Designing a minibinder for a PAS domain-containing protein

The starting design is a 68-residue minibinder with no settled way of sitting on its target, a PAS domain-containing protein from Alphaproteobacteria. Every structure and every change in binding described here is computed, not measured at the bench.

Target sequence: MCPLRSGALRTVTRWWTRACDEKTLPSRHHIDLNEIRRVLDRVWLVEYVVEEEAYRYRLAGEHINATFGFSLRGKYLQDVIEPHMLPTVLHRFDHVLRGPGAVHATGRVYSRVDRHREGERLILPLADDERTPTHLFGVTDYWSSNVENTNALSPPEWMEENFLSLDEVRRWHEALAADPVR

Starting binder sequence: QDITVEEFKKMPVNISAEQLEANFVAQELLSKAKEKIDKDEKAEKEYKEIKKKLKEFFKKNGMPFLFD

Here is the predicted structure of the unmutated complex.
């Protein structure tokens, strides 16, 4: 019933589904640090900055920063994503913010011209007023080390990506609630 | 982006969102200090001192310390 494979993704999503109902969204002010403390290194938080009409990383865990090779904290999306990929990432982020919705992906969830990394990612909306999304709450669990992209003969880029409604995510609640509590 | 331990100690941690931010900043401080060990073996003492100061800050504020 729940498609999430990563324990980190399941942990964050369990909190998210419990923190809202059919009519509300969780607020970043109510994140349960005790519940997610062991996966904080895999979490990231992006703000949509209305005045700039742009996405900006507020926070990113060590696992995420290590993959990029620098701290994402405080940086705008357009300054950290390769220009040819920016429209694709914006489309993904806009679905979460404006649908609102969620995006789940497996495969090459980090991909640059020179390297890639495989894993699983889920991006969920947060709303400071519990109604209108203001932030994207992401969790990414990389399964492999960074792999260099060697030449044009490398395997085609691969990622399975699913754009989800929030109702689909909320239906995972029962399966996630049955997970063992640590 | 290069925050010092002294600047870190001034961070507010009264609500969940602030505590979340402090956790990420602490992770970055420790990661940066640990990178120095790879390049300068004498930096291990500095890393341990930073870790101790961060642990004391988390304890003082009733926050779990997850960086061993």
């Amino acid at each position: 019933m729940c498609p999430l494979r990563s324990g980190a993704l399941r942990t964050v999503t369990r909190w998210w589904t419990r923190a809202c109902d059919e009519k509300t969204l969780p607020s970043r002010h109510h994140i349960d640090l005790n519940e997610i403390r062991r996966v904080l290194d895999r979490v990231w938080l992006v703000e949509y900055v209305v005045e700039e009409e742009a996405y900006r990383y507020r926070l990113a865990g060590e696992h995420i920063n290590a993959t990029f090779g620098f701290s994402l904290r405080g940086k705008y999306l357009q300054d950290v994503i390769e220009p040819h990929m920016l429209p694709t990432v914006l489309h993904r982020f806009d679905h979460v913010l404006r649908g609102p919705g969620a995006v789940h992906a497996t495969g090459r969830v980090y991909s640059r011209v020179d390297r890639h990394r495989e894993g699983e990612r889920l991006i969920l909306p947060l709303a400071d007023d519990e109604r209108t999304p203001t932030h994207l709450f992401g969790v990414t669990d990389y399964w492999s080390s960074n792999v260099e992209n060697t030449n044009a003969l490398s395997p085609p880029e691969w990622m399975e990506e699913n754009f989800l409604s929030l109702d689909e995510v909320r239906r995972w609640h029962e399966a996630l609630a049955a997970d063992p509590v640590r | 982006q290069d925050i010092t331990v002294e600047e870190f100690k001034k961070m507010p941690v009264n609500i969940s969102a602030e505590q979340l931010e402090a956790n990420f900043v602490a992770q970055e401080l420790l990661s940066k200090a640990k990178e120095k060990i790879d390049k300068d073996e004498k930096a291990e003492k500095e890393y341990k001192e930073i870790k101790k100061k961060l642990k004391e800050f988390f304890k003082k504020n009733g926050m779990p310390f997850l960086f061993d």

Each round makes substitutions in the binder and compares the variant with the reference, the best design up to that point.

1. Q: L20V+Q27Y+L66Q changes two residues in the binder's second helix and one in a loop, none with a known partner. What is the predicted consequence for target engagement?

A: Probably weaker engagement, so the starting design remains the reference. Neither version docks reliably, and contacts cannot explain the loss.

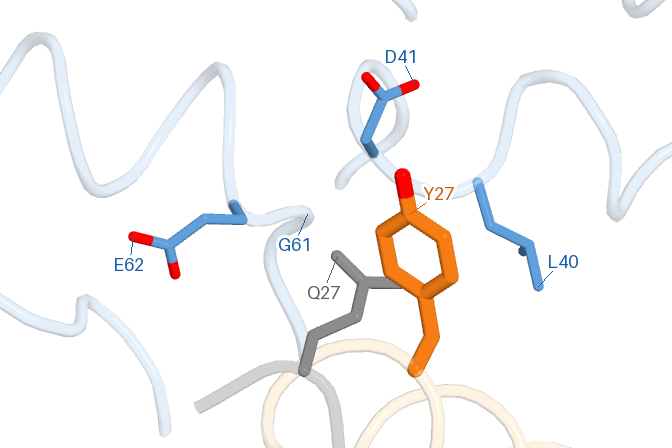
Q27Y near target L40, D41, G61 and E62, with the old side chain gray, the new one orange and target residues blue. Throughout, dashed lines are the polar contacts of just the one model drawn; some don't hold up in repeat predictions, and the text doesn't count them.

2. Q: V25Q makes a hydrophobic position in that helix polar, again with no established contacts to lose. Is the variant predicted to bind worse?

A: No, about equally. Its placement is still uncertain, and V25 stays.

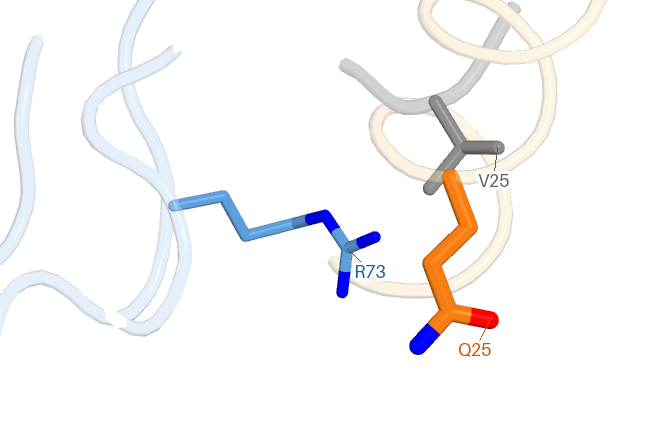
V25Q, shown with target R73.

3. Q: Q1E puts an acid at the binder's N-terminus, whose position on the target is undefined. Where does it land relative to the reference?

A: On par in the prediction, and it is not adopted. E1 makes no lasting contact with the target, which may be why the charge matters little.

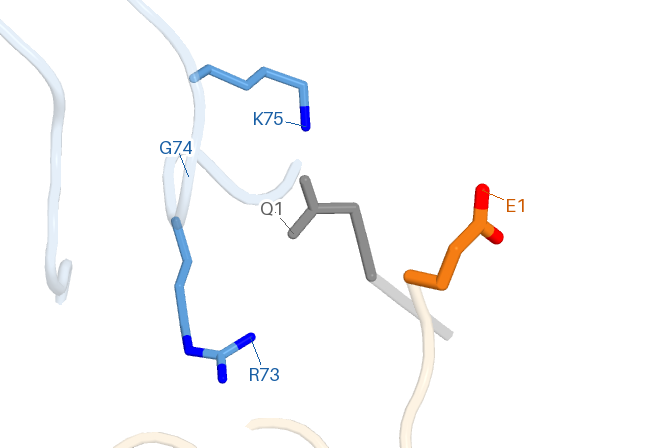
Q1E, shown with target R73, G74 and K75.

4. Q: Q27K+E28I adds a positive charge and removes a negative one in the second helix, where partners are still unknown. Does the modelled binder bind better?

A: No, worse, and the pair is dropped. With no dependable pose, there is no structural explanation.

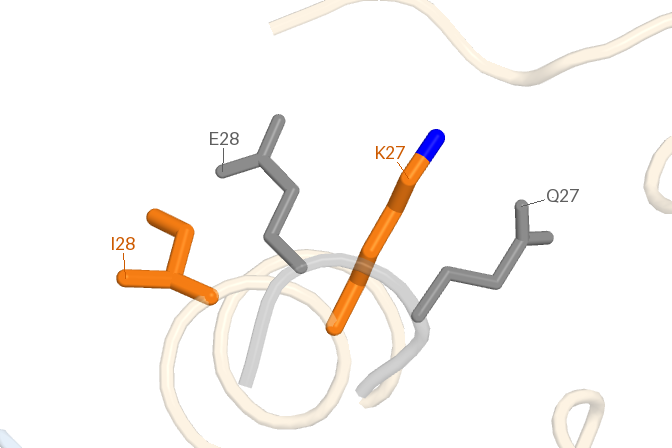
Q27K+E28I, with the old binder laid onto the new pose and no target residue close enough to draw.

5. Q: Q27M exchanges the same unplaced glutamine for a flexible, nonpolar side chain. What should that do to predicted engagement?

A: Probably strengthen it, and this becomes the reference. A defined pose appears, with M27 against target L40, D41, G61 and E62. Methionine may mold itself to this patch and help seat the helix.

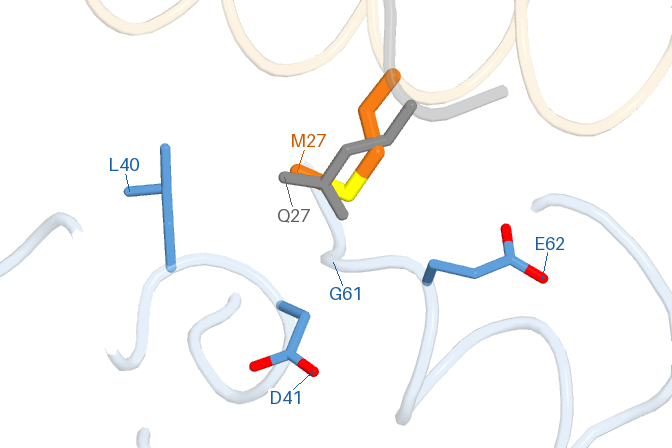
Q27M, shown with target L40, D41, G61 and E62.

6. Q: At the start of the second helix, S16 rests against target H29 and A17 against target R28. Is S16N+A17D expected to bind worse?

A: No, better, and both are carried forward. N16 hydrogen-bonds to the backbone of target H29 and I31. D17 forms a salt bridge with target R28 and hydrogen-bonds to H29, including its backbone. The pose shifts, and binder E21 loses a salt bridge to target R58. The new polar network plausibly outweighs that loss, though neither substitution can claim the gain alone.

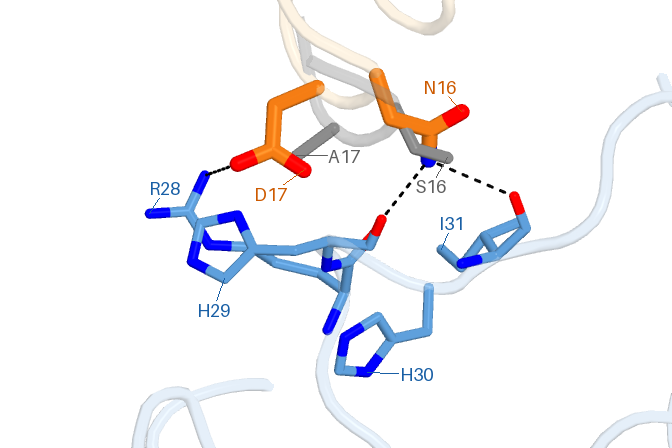
S16N+A17D, shown with target R28, H29, H30 and I31.

7. Q: N16Q+D17Y enlarges both residues bonded to that stretch of the target, R28 to I31. Where does its predicted binding fall?

A: Below the reference, which keeps N16 and D17. Q16 only grazes target I31, while Y17 lies against target R28, H29, L45 and L59 without the aspartate's bonds. Binder E21 regains target R58, but this and the added packing seem a poor trade for short, well-placed polar groups.

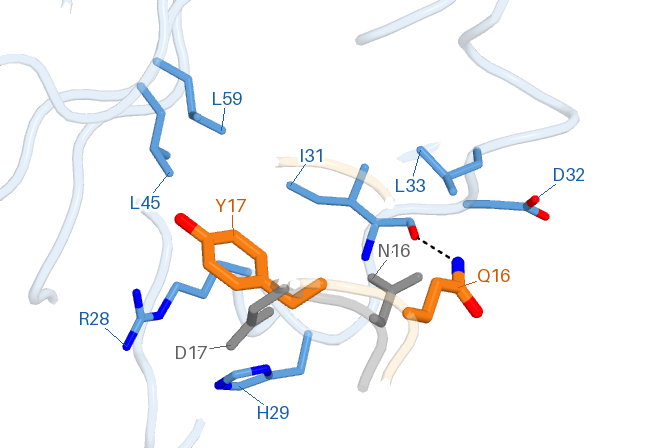
N16Q+D17Y, shown with target R28, H29, I31, D32, L33, L45 and L59.

8. Q: Binder Q1 brushes target R73. Binder E28 forms a salt bridge with R73 and a hydrogen bond with target S71, but sits near the like-charged target E62. Does Q1V+E28R improve computed binding?

A: No, it worsens it, and is rejected. V1 has no steady partner. R28 on the binder pairs with target E62, and binder E21 picks up R73, but the S71 bond goes, as do the bonds from N16 to target I31 and from D17 to the side chain of target H29. The new salt bridges apparently cannot cover these losses.

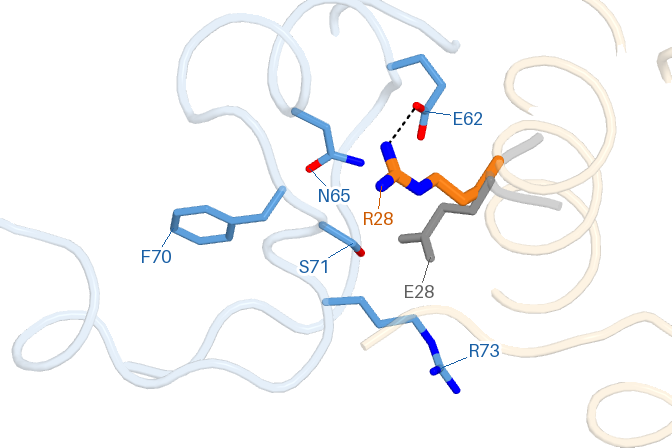
E28R, shown with target E62, N65, F70, S71 and R73.

9. Q: I15D+K42D places acids in the loop before the second helix and in the third helix, where neither old residue holds the target. What follows for predicted engagement?

A: Probably stronger engagement, making this the reference. Neither aspartate makes a steady contact, so the interface does not explain it. A more negative binder might suit this arginine-rich site, but that is conjecture.

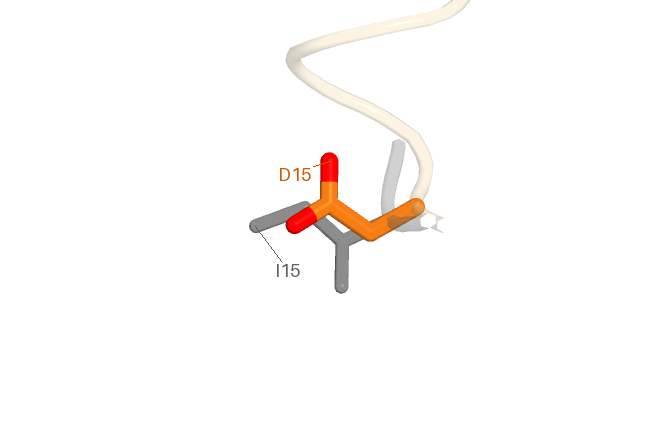
I15D, with no target residue close enough to draw.

10. Q: Binder I3 lightly touches target R73, and E21 leans on target L59. Will I3E+E21R bind worse in the model?

A: Yes, worse, and the reference stands. E3 has no stable contact. R21 still meets L59 but brings its positive charge close to target R58, and bonds around binder D15 and D17 rearrange. Repulsion is a likely cause, though I3E may contribute.

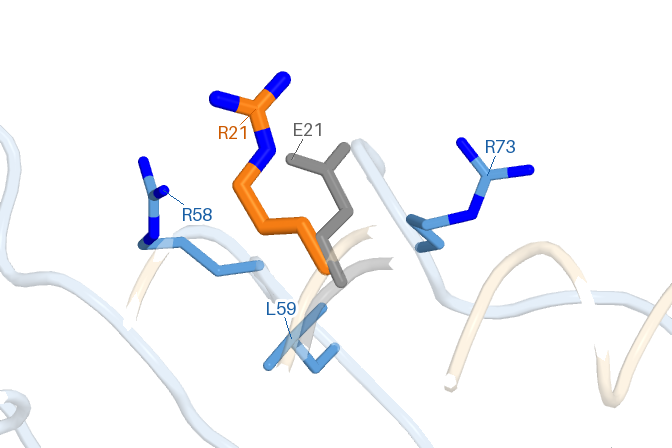
E21R, shown with target R58, L59 and R73.

11. Q: Binder F24 covers target L40, V43, L59, A60 and G61, while L66 lies against target R37. How does F24M+L66Y compare with the reference?

A: It is predicted to fall below, and is discarded. M24 misses L40 and G61, and Y66 still meets R37. Binder E21 gains salt bridges to target R58 and R73, but binder E28 loses R73 and binder S31 loses its hydrogen bond to target E62. Those lost bonds may matter, but the two substitutions cannot be separated.

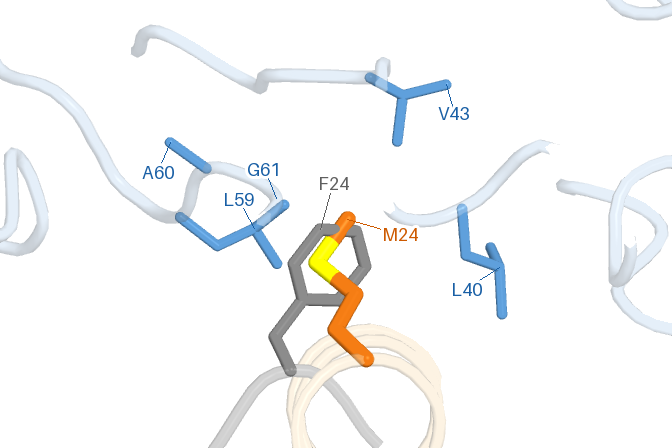
F24M, shown with target L40, V43, L59, A60 and G61.

12. Q: I50T changes a third-helix residue that has no regular contact with the target. Is predicted binding better?

A: No, about the same, so I50 stays. T50 is also out of contact, consistent with a position outside the interface.

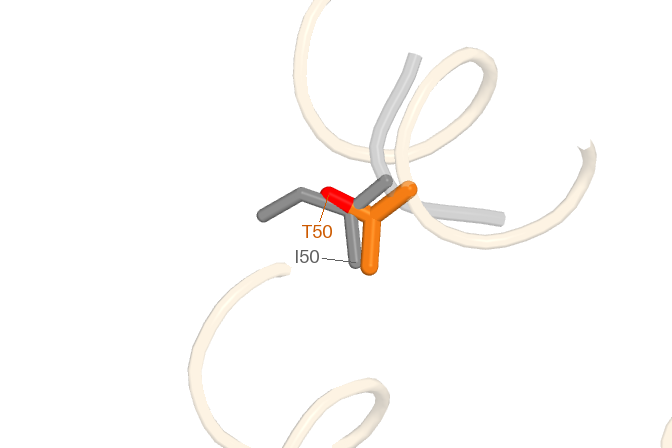
I50T, with no target residue close enough to draw.

13. Q: M27Q restores the original glutamine where methionine now touches target L40, D41, G61 and E62. What do you predict for engagement?

A: Probably stronger engagement, and the reference changes again. Q27 keeps touching D41 and E62 and adds a hydrogen bond to the E62 backbone. Methionine won in round 5, but the binder has since changed at positions 15, 16, 17 and 42. Perhaps, with the helix anchored elsewhere, glutamine can now make a bond that methionine cannot.

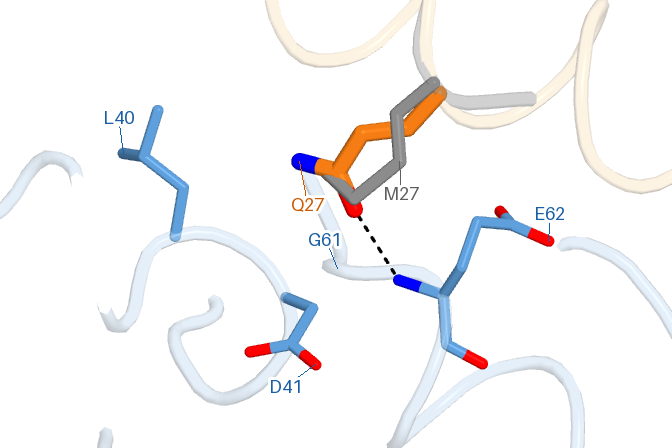
M27Q, shown with target L40, D41, G61 and E62.

14. Q: Binder Q19 just reaches target L33, and L66 rests on target R37. Is Q19V+L66Y going to bind worse, by prediction?

A: Yes, worse, and neither is kept. V19 settles against L33 and Y66 adds target N34, but binder L20 loses target I31. Extra packing at the edge may come at the expense of the central fit.

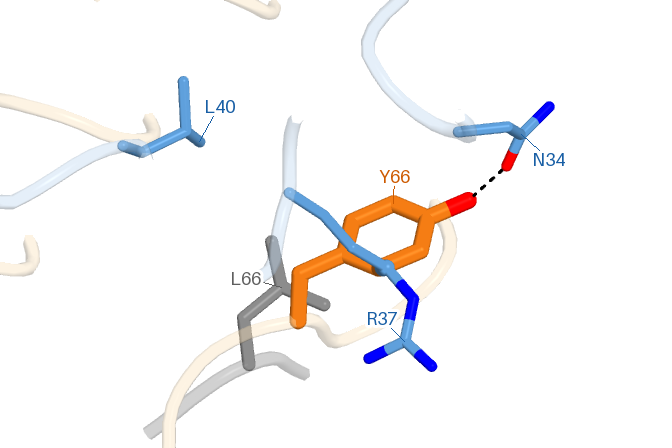
L66Y, shown with target N34, R37 and L40.

15. Q: Q19Y+E28Q+L66Y alters those same two positions and neutralizes binder E28, which lies beside target E62 and bonds to target S71 and R73. Where does the computation place it?

A: Below the reference, which is retained. Both tyrosines reach target L33, but Q28 merely skims E62. Binder E21 takes over R73, while N16 and D17 lose hydrogen bonds at target H29 and I31. The missing polar anchors are a plausible cause. L66Y has now appeared in three losing variants, though never alone.

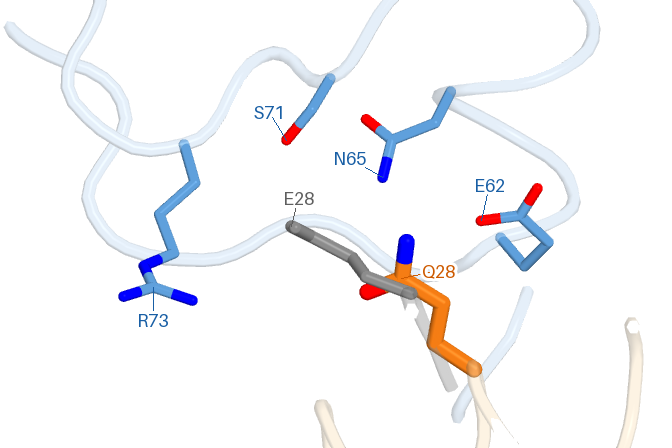
E28Q, shown with target E62, N65, S71 and R73.

16. Q: Binder S31 touches and hydrogen-bonds to target E62. Does S31V give better predicted binding?

A: No, worse, so serine stays. V31 touches E62 without the bond. A bulkier, branched, nonpolar group may fit poorly against this carboxylate, and valine is also a weak helix former.

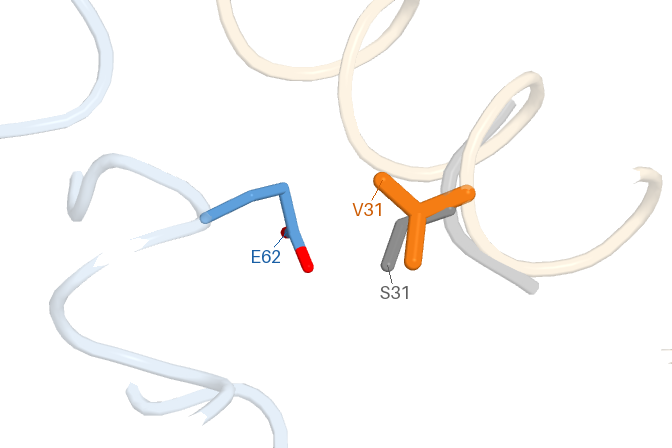
S31V, shown with target E62.

17. Q: Binder F24 spans target L40, V43 and L59 to G61, S31 bonds to target E62, and E35 has no steady partner. What is the predicted consequence of F24A+S31A+E35K?

A: Probably stronger engagement, and all three are adopted. A24 touches only target L59, A31 rests on E62, and K35 stays out of contact. Binder D15 takes over a hydrogen bond to target H29 from D17. The contacts offer no clear reason for the gain, though alanines may stabilize the helix or let it sit closer. Since A31 also lacks serine's bond, valine's shape looks the likelier problem in round 16.

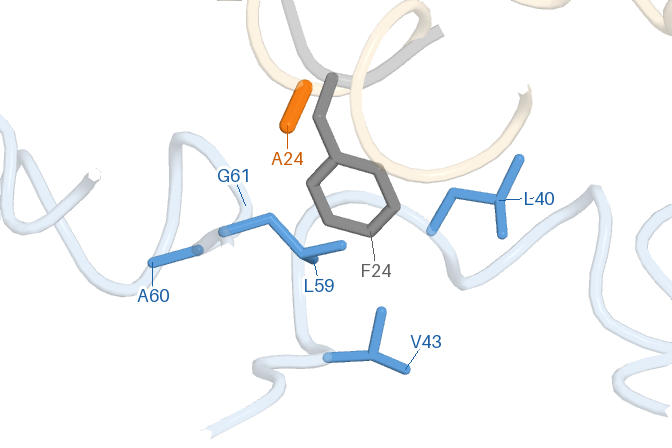
F24A, shown with target L40, V43, L59, A60 and G61.

This last variant is the best overall. It has a confidently modelled interface and is predicted to bind far better than the start, from which it differs by I15D+S16N+A17D+F24A+S31A+E35K+K42D.

Final binder sequence: QDITVEEFKKMPVNDNDEQLEANAVAQELLAKAKKKIDKDEDAEKEYKEIKKKLKEFFKKNGMPFLFD

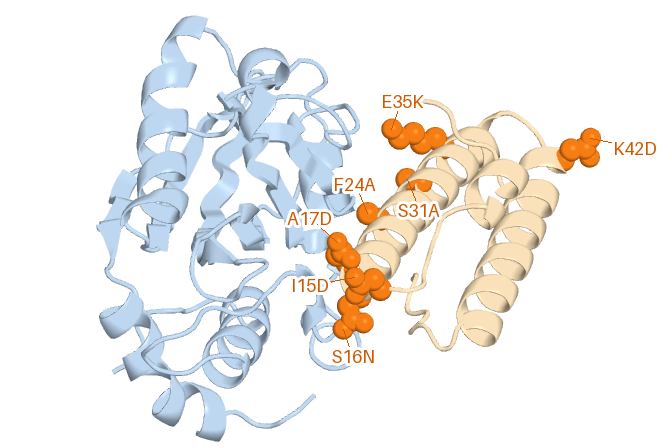
The final complex, with the target pale blue, the binder pale orange and side chains that differ from the start as orange spheres.

What does this target want? The predictions favor a helix anchored by polar groups around a compact hydrophobic center. At one end, short polar side chains, binder D15, N16 and D17, engage target R28, H29 and the I31 backbone. In the middle, binder L20 fills the patch formed by target I31, V43, L59 and F137, with A24 against L59. Acidic binder E21 pairs with target R58 and R73.

Farther along, the favored binder has Q27 bonding to the backbone of target L40 and E62, E28 bonding to target N65 and S71, and a small residue at 31 beside target E62. Binder P64 and L66 add nonpolar packing around target R37.

The clearest thing the predictions disfavor is valine at binder position 31. With less certainty, because these changes came in combinations, they also argue against bulkier residues at 16 and 17, a positive charge at 21, removing the acid at 28, and tyrosine at 66.